# Changing a minibinder against a PadR family regulator

The target is a PadR family transcriptional regulator from Streptomyces xanthochromogenes.

Target sequence: MLELSILGFLYEEPLHGYELKERIRGLSGHIRPVSDGALYPAITRLVKAGALAQHTEPGSGAAPRRILSLTDAGRADLLDRLRHPKDVEITDGQRFFTLLAFLRHLPDPAGQAAVLKRRQAFLDTPASFFYRDGEPVAAEQAPDLFRQGMLRIARATGAAEKKWLAEAIGELASP

Starting binder: DDDDEDERLASELSERFKRLFRANRGDAEEALRLAEELKASFAANSSSDVTLMFSYVLDSSFDSFLRSQ

Predicted structure:
């Protein structure tokens, strides 16, 4: 998901490495800080793959600034990742949230809706901790306060997400 | 493996640059000169790919330092 965020922010505009880091931190840094140990190896891999290019500009001060930008191959890579996410990118809530941050870059509403429909289908699957022997587990039947909390919170967030998904899919079908 | 080692090196070098820049506030040219020497020391037995990564770490750390002036 770090590579998706790198590609996604650079799709919008060229950035210096620290600017890119700050954009990624703004997206999810309150939940998971971006470390230099993760960021710069990822940038280097994308440059080696031909997805990113760098351009040197005169800096404000003692050194030139290296500006990162997306190549045509990098743009195609981003769009492919958004159009064809892996199953774990649909089922993991944080990974799915990262997809949502950049899904506007897909040019076609049908492609955007296809991703949302995969998440919707996942959330509608009855084989989760909400069920026992095919029947919903009532929150009142939970064995303790904290298990009750898990059920109530997960159901409330799932309901809110399902509602938004249905509305968004409907909007994408009638632009 | 190689990805774990790269992550360790990037983290270590980033911390070294931060300390170096803090010690040289007010003299950006000297701070950069010392940082380039430190990068060269790390790169002495490193591949070209790892050396490129070190340049990105230096750029970001130096820009952060300049913004704090």
């Amino acid at each position: 998901m770090l590579e998706l965020s790198i590609l996604g922010f650079l799709y919008e505009e060229p950035l210096h490495g620290y600017e890119l880091k700050e954009r990624i931190r703004g997206l999810s840094g309150h939940i998971r800080p971006v470390s230099d140990g993760a960021l710069y190896p990822a940038i280097t891999r994308l440059v080696k793959a031909g997805a990113l290019a760098q351009h040197t500009e005169p800096g404000s001060g003692a050194a030139p600034r290296r500006i990162l930008s997306l190549t045509d191959a990098g743009r195609a890579d981003l769009l492919d990742r958004l159009r064809h996410p892996k199953d774990v990118e649909i089922t993991d809530g944080q990974r799915f949230f990262t997809l949502l941050a950049f899904l506007r870059h897909l040019p076609d509403p049908a492609g955007q809706a296809a991703v949302l429909k995969r998440r919707q289908a996942f959330l509608d699957t009855p084989a989760s901790f909400f069920y026992r022997d095919g029947e919903p587990v009532a929150a009142e039947q939970a064995p303790d306060l904290f298990r009750q909390g898990m059920l109530r919170i997960a159901r409330a967030t799932g309901a809110a997400e399902k509602k938004w998904l249905a509305e968004a899919i409907g909007e994408l079908a009638s632009p | 493996d190689d990805d774990d080692e790269d992550e360790r090196l990037a983290s270590e070098l980033s911390e070294r640059f931060k300390r170096l820049f803090r010690a040289n506030r007010g003299d950006a040219e000297e701070a950069l000169r010392l940082a380039e020497e430190l990068k060269a020391s790390f790169a002495a037995n490193s591949s070209s790919d790892v050396t490129l990564m070190f340049s990105y770490v230096l750029d970001s750390s130096f820009d952060s330092f300049l913004r704090s002036q």

Every structure and outcome here reflects a computed view of the interface, not a laboratory measurement.

## Y56I/V57P/D59E

What happens when the binder's third helix takes Y56I/V57P/D59E? Predicted affinity falls sharply, and the variant cannot be placed reliably on the target. The original Y56 lies against target I43, V47 and L68 and hydrogen-bonds to Q54. Isoleucine has less reach and proline disrupts helices, so either could be responsible, though the changes are not separated.

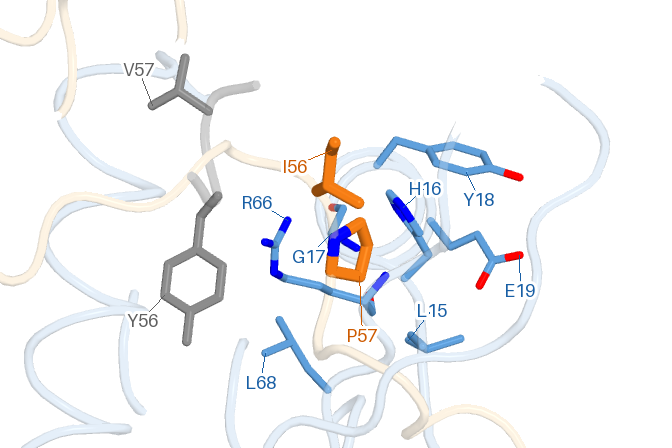
Y56I/V57P overlaid on the earlier pose near target Y18, R66 and L68, with old side chains gray, new ones orange and target residues blue. Each close-up shows one of several predicted models, with close polar atoms joined by dashes; some don't hold up in repeat predictions, and the text doesn't count them.

## F42R/S64E

How does the starting design take two new charges, F42R/S64E? The pair is predicted to weaken binding greatly, leaving the pose uncertain. Neither original residue steadily touches the target, so contacts do not explain this. Losing a phenylalanine from the second helix might disturb the binder's own core.

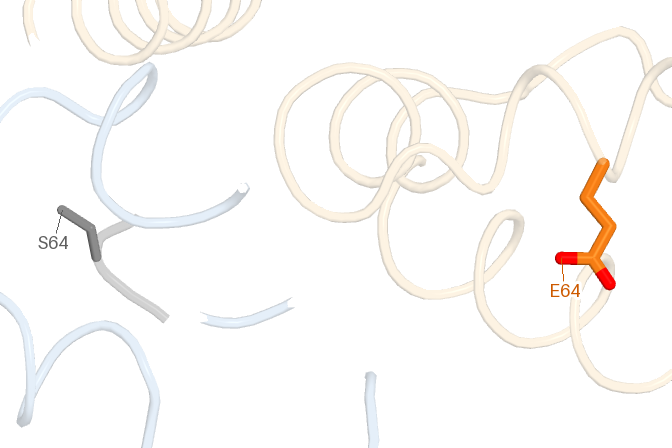
S64E overlaid on the earlier pose, with no target residue near enough to draw.

## S60V

What if a small polar residue in the third helix turns hydrophobic, as in S60V? Predicted affinity rises, making this the best design so far. Serine hydrogen-bonds to target Y40, whereas valine nestles against G17, Y18 and Y40, a patch that seems to prefer nonpolar cover. Elsewhere, binder K18 gains a salt bridge to target D36, while binder D49 loses one to target K48.

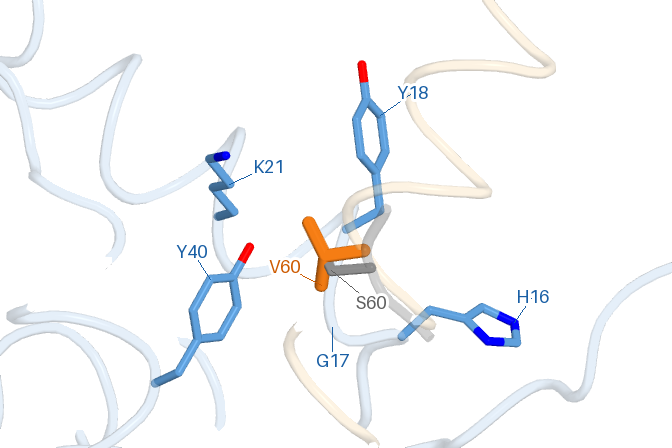
S60V among target G17, Y18, K21 and Y40.

## R67H

Can histidine replace arginine near the binder's C-terminus? R67H is predicted to weaken binding, so arginine stays. Both residues rest on target Y18. Binder D49 regains its salt bridge and binder L52 leaves target T44, a mixed exchange that offers no clear explanation.

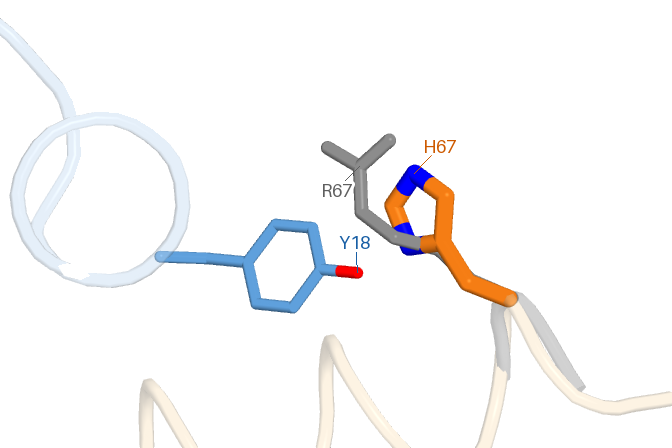
R67H beside target Y18.

## A10G

What does removing one methyl group from the first helix do? With A10G, predicted affinity drops steeply and no dependable pose emerges. The alanine, which is retained, fits against target Y40 and P41. Glycine probably costs both that close packing and some helix stability.

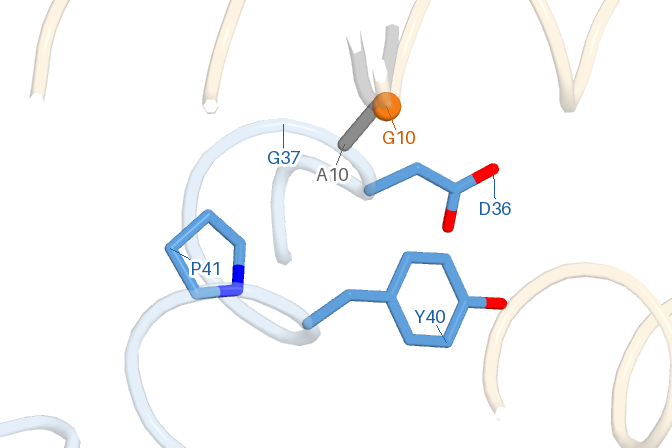
A10G near target G37, Y40 and P41.

## L52F

How does an aromatic ring fare at position 52 of the third helix? L52F is predicted to weaken binding substantially and is dropped. Leucine covers target T44 and V47, while phenylalanine trades T44 for Q54. The ring may fit this helical surface less well, although the shift seems modest for so large a loss.

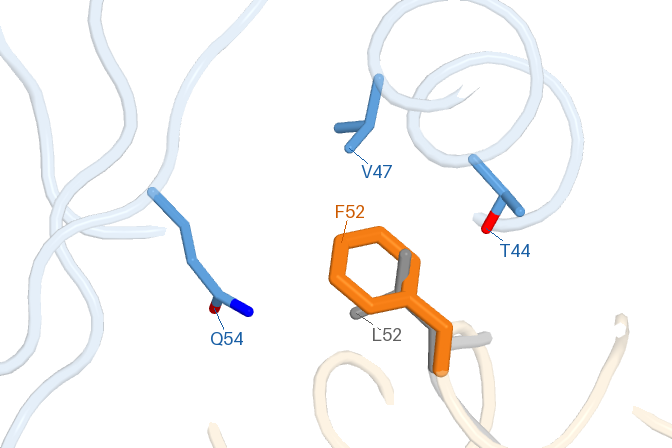
L52F with target T44, V47 and Q54.

## V57L

And one extra carbon midway along the third helix, V57L? Predicted affinity plunges, the binder's placement becomes uncertain, and valine stays. Valine sits against target Y40. Leucine is also hydrophobic and generally suits helices better, so lack of room is the likely problem.

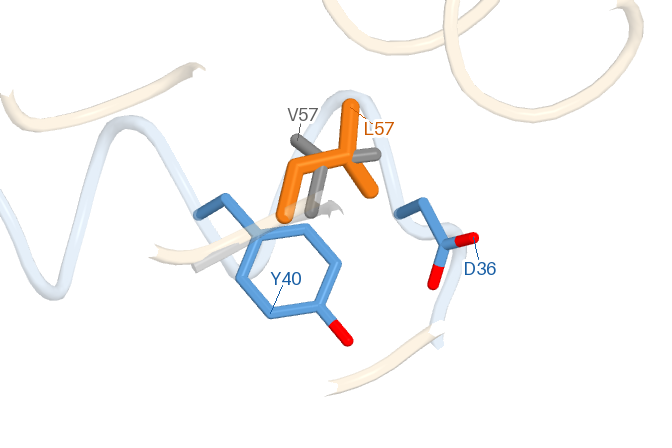
V57L near target D36 and Y40.

## D59S

What follows when D59S removes a negative charge from the same helix? The change is predicted to weaken binding severely, with no trustworthy pose, and is discarded. In the best design so far, this aspartate only grazes target P64 and R66. Its attraction to the arginine may matter even without close packing.

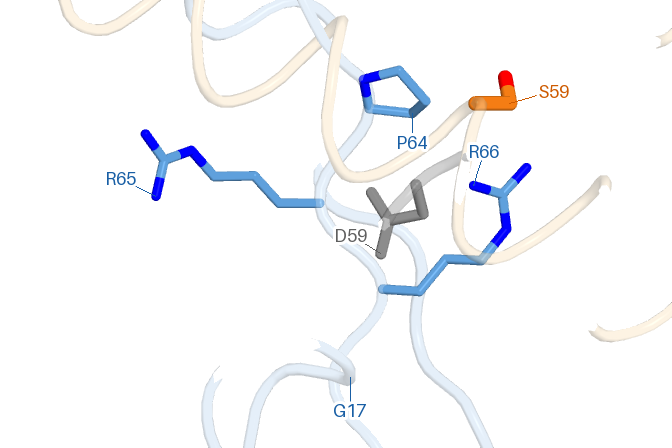
D59S overlaid on the earlier pose near target P64, R65 and R66.

## Y56F/V57A/D59E

Where does the combination Y56F/V57A/D59E lead? It is predicted to strengthen binding, and all three changes carry forward. Binder F56 gives up the hydrogen bond to target Q54 but keeps a ring against I43 and L68 and now meets Y40. Binder A57 still touches target Y40.

The longer E59 reaches target R66, forming a salt bridge and a hydrogen bond to its backbone. No single change can take the credit, but D59E now looks an unlikely cause of the first variant's loss.

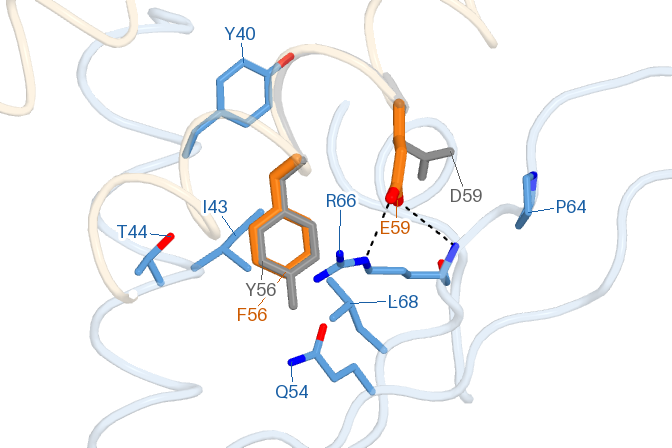
Y56F/D59E among target Y40, I43, Q54, R66 and L68.

## F62Y

Does adding a hydroxyl through F62Y matter? Predicted affinity holds about level, and phenylalanine remains. Either ring, late in the third helix, leans on A63 in a target loop, and the hydroxyl finds no hydrogen-bond partner on the target.

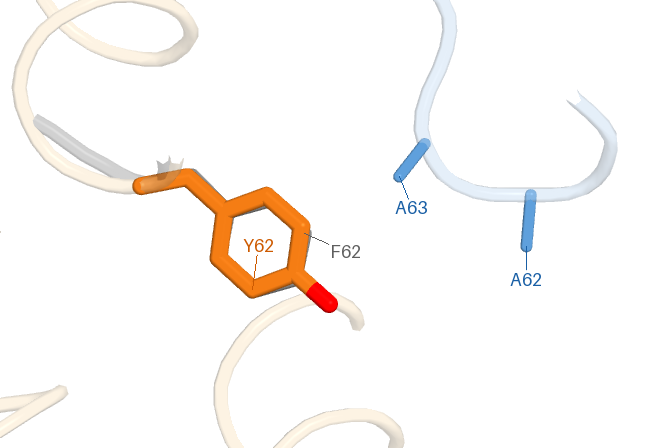
F62Y beside target A62 and A63.

## E59K/D63E

What comes of reversing one charge and extending another with E59K/D63E? Predicted affinity falls a long way, no reliable pose is found, and neither change is kept. Beforehand, binder E59 pairs with target R66, and binder D63 with target R65. Lysine would plausibly be repelled by these arginines, though the longer acid at 63 may also fit poorly.

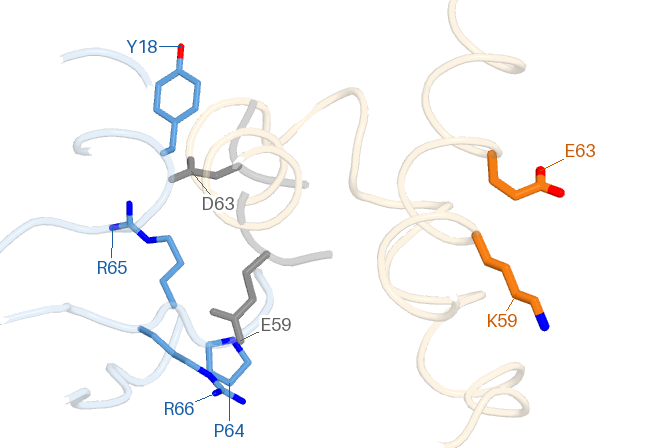
E59K/D63E overlaid on the earlier pose near target Y18, R65 and R66.

## D3E/S64E

How about a glutamate near each end of the binder, D3E/S64E? The pair is predicted to strengthen binding and joins the best design so far. Binder E64 keeps the contact that serine now makes with target Y18 and adds salt bridges to target K21 and R25. Binder E3 just brushes target R45.

The bridges are the likelier source of the gain, though they are not tested alone. This also casts suspicion on F42R in the earlier pairing, bearing in mind that the surrounding design has changed.

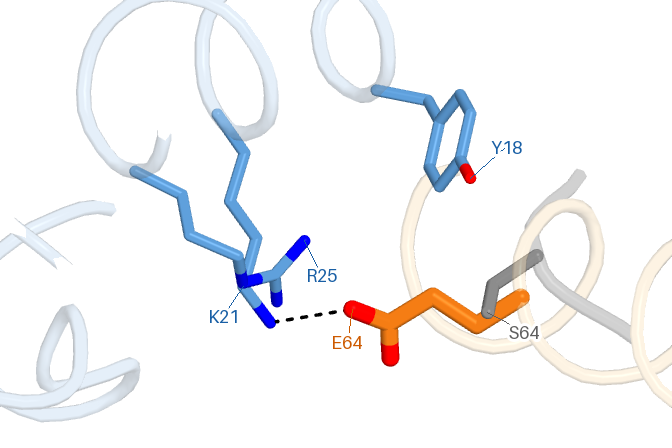
S64E with target Y18, K21 and R25.

## A57F

What does a ring do in place of alanine 57? A57F is predicted to weaken binding greatly and is set aside. Alanine's contact with target Y40 gives way to an uncertain pose, consistent with the crowding inferred for leucine.

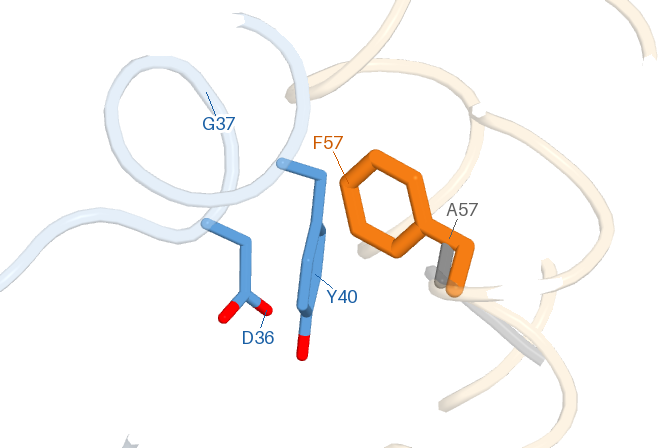
A57F near target D36, G37 and Y40.

## A57R

And a flexible, charged side chain there, A57R? Predicted affinity again falls steeply, with no settled placement, so alanine stays. Arginine could in principle pair with nearby target D36. Yet three larger residues of differing chemistry now fare badly, suggesting that space beside target Y40 is the limit.

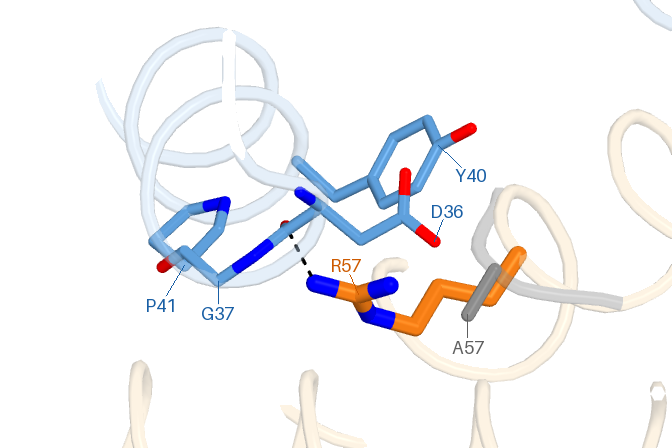
A57R near target D36, Y40 and P41.

## E7R

What does the charge reversal E7R do in the first helix? Predicted binding is essentially unchanged, and glutamate is retained. Both side chains lie against target G37 without forming a salt bridge to the target, so charge appears unimportant here.

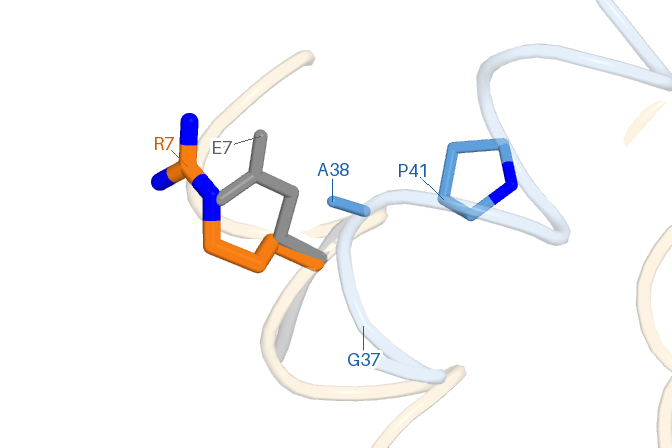
E7R beside target G37, A38 and P41.

## M53T

Can a short polar residue stand in for methionine in the third helix? M53T leaves predicted affinity about where it was and is not adopted. Threonine preserves the contacts with target Y40 and P41 and adds hydrogen bonds to T44. Those bonds may only offset the smaller nonpolar surface and the cost of shedding water.

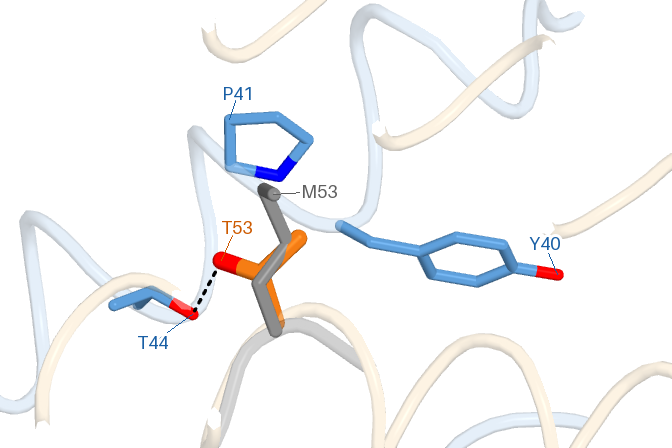
M53T with target Y40, P41 and T44.

## S61L

What happens when S61L adds hydrophobic bulk to the third helix? Predicted affinity rises, and the change is kept. Serine only skims target Y40, and leucine makes similarly faint contact with K21, D36 and Y40, so direct packing explains little.

Elsewhere, binder M53 gains target T44, binder F56 exchanges target R66 for V47, and binder S14 loses its hydrogen bond to target D36. Leucine may steady the helix or adjust how it sits.

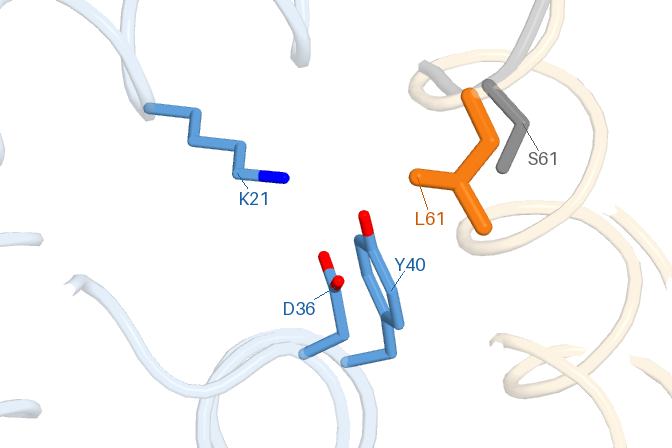
S61L near target K21, D36 and Y40.

## What the target wants from a binder

The best design overall carries D3E/Y56F/V57A/D59E/S60V/S61L/S64E. It is predicted to bind far more strongly than the start, with a confidently modelled interface.

Final sequence: DDEDEDERLASELSERFKRLFRANRGDAEEALRLAEELKASFAANSSSDVTLMFSFALEVLFDEFLRSQ

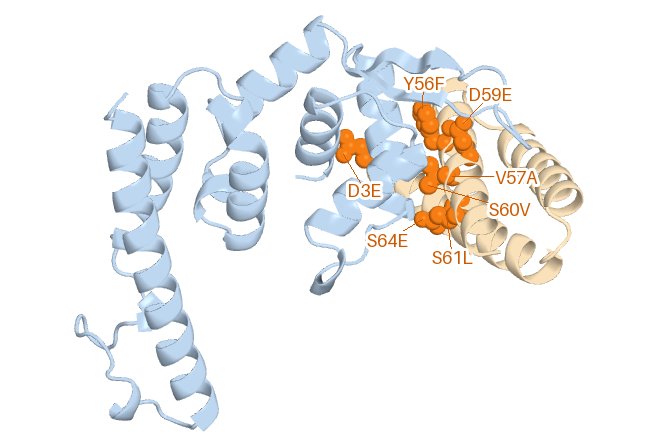
The final complex, with the target pale blue, the binder pale orange and side chains that differ from the start as orange spheres.

The predictions favor a largely nonpolar face on the binder's third helix: leucine at 52 against target T44 and V47, an aromatic ring at 56 against target I43 and L68, and valine at 60 between target Y18 and Y40. Leucine at 61 helps, perhaps indirectly. Small side chains suit the closest approaches, with alanine at binder 57 beside target Y40 and at binder 10 beside target P41.

Around this center, the predictions favor acids at binder 59, 63 and 64, facing target R66, R65 and the K21 and R25 pair, respectively. Binder positions 7, 53 and 62 tolerate the alternatives tried. The predictions argue against large residues at 57, glycine at 10, phenylalanine at 52, histidine at 67 and loss of the acid at 59. Proline at 57 and arginine at 42 are also suspect, though each appears only alongside other changes.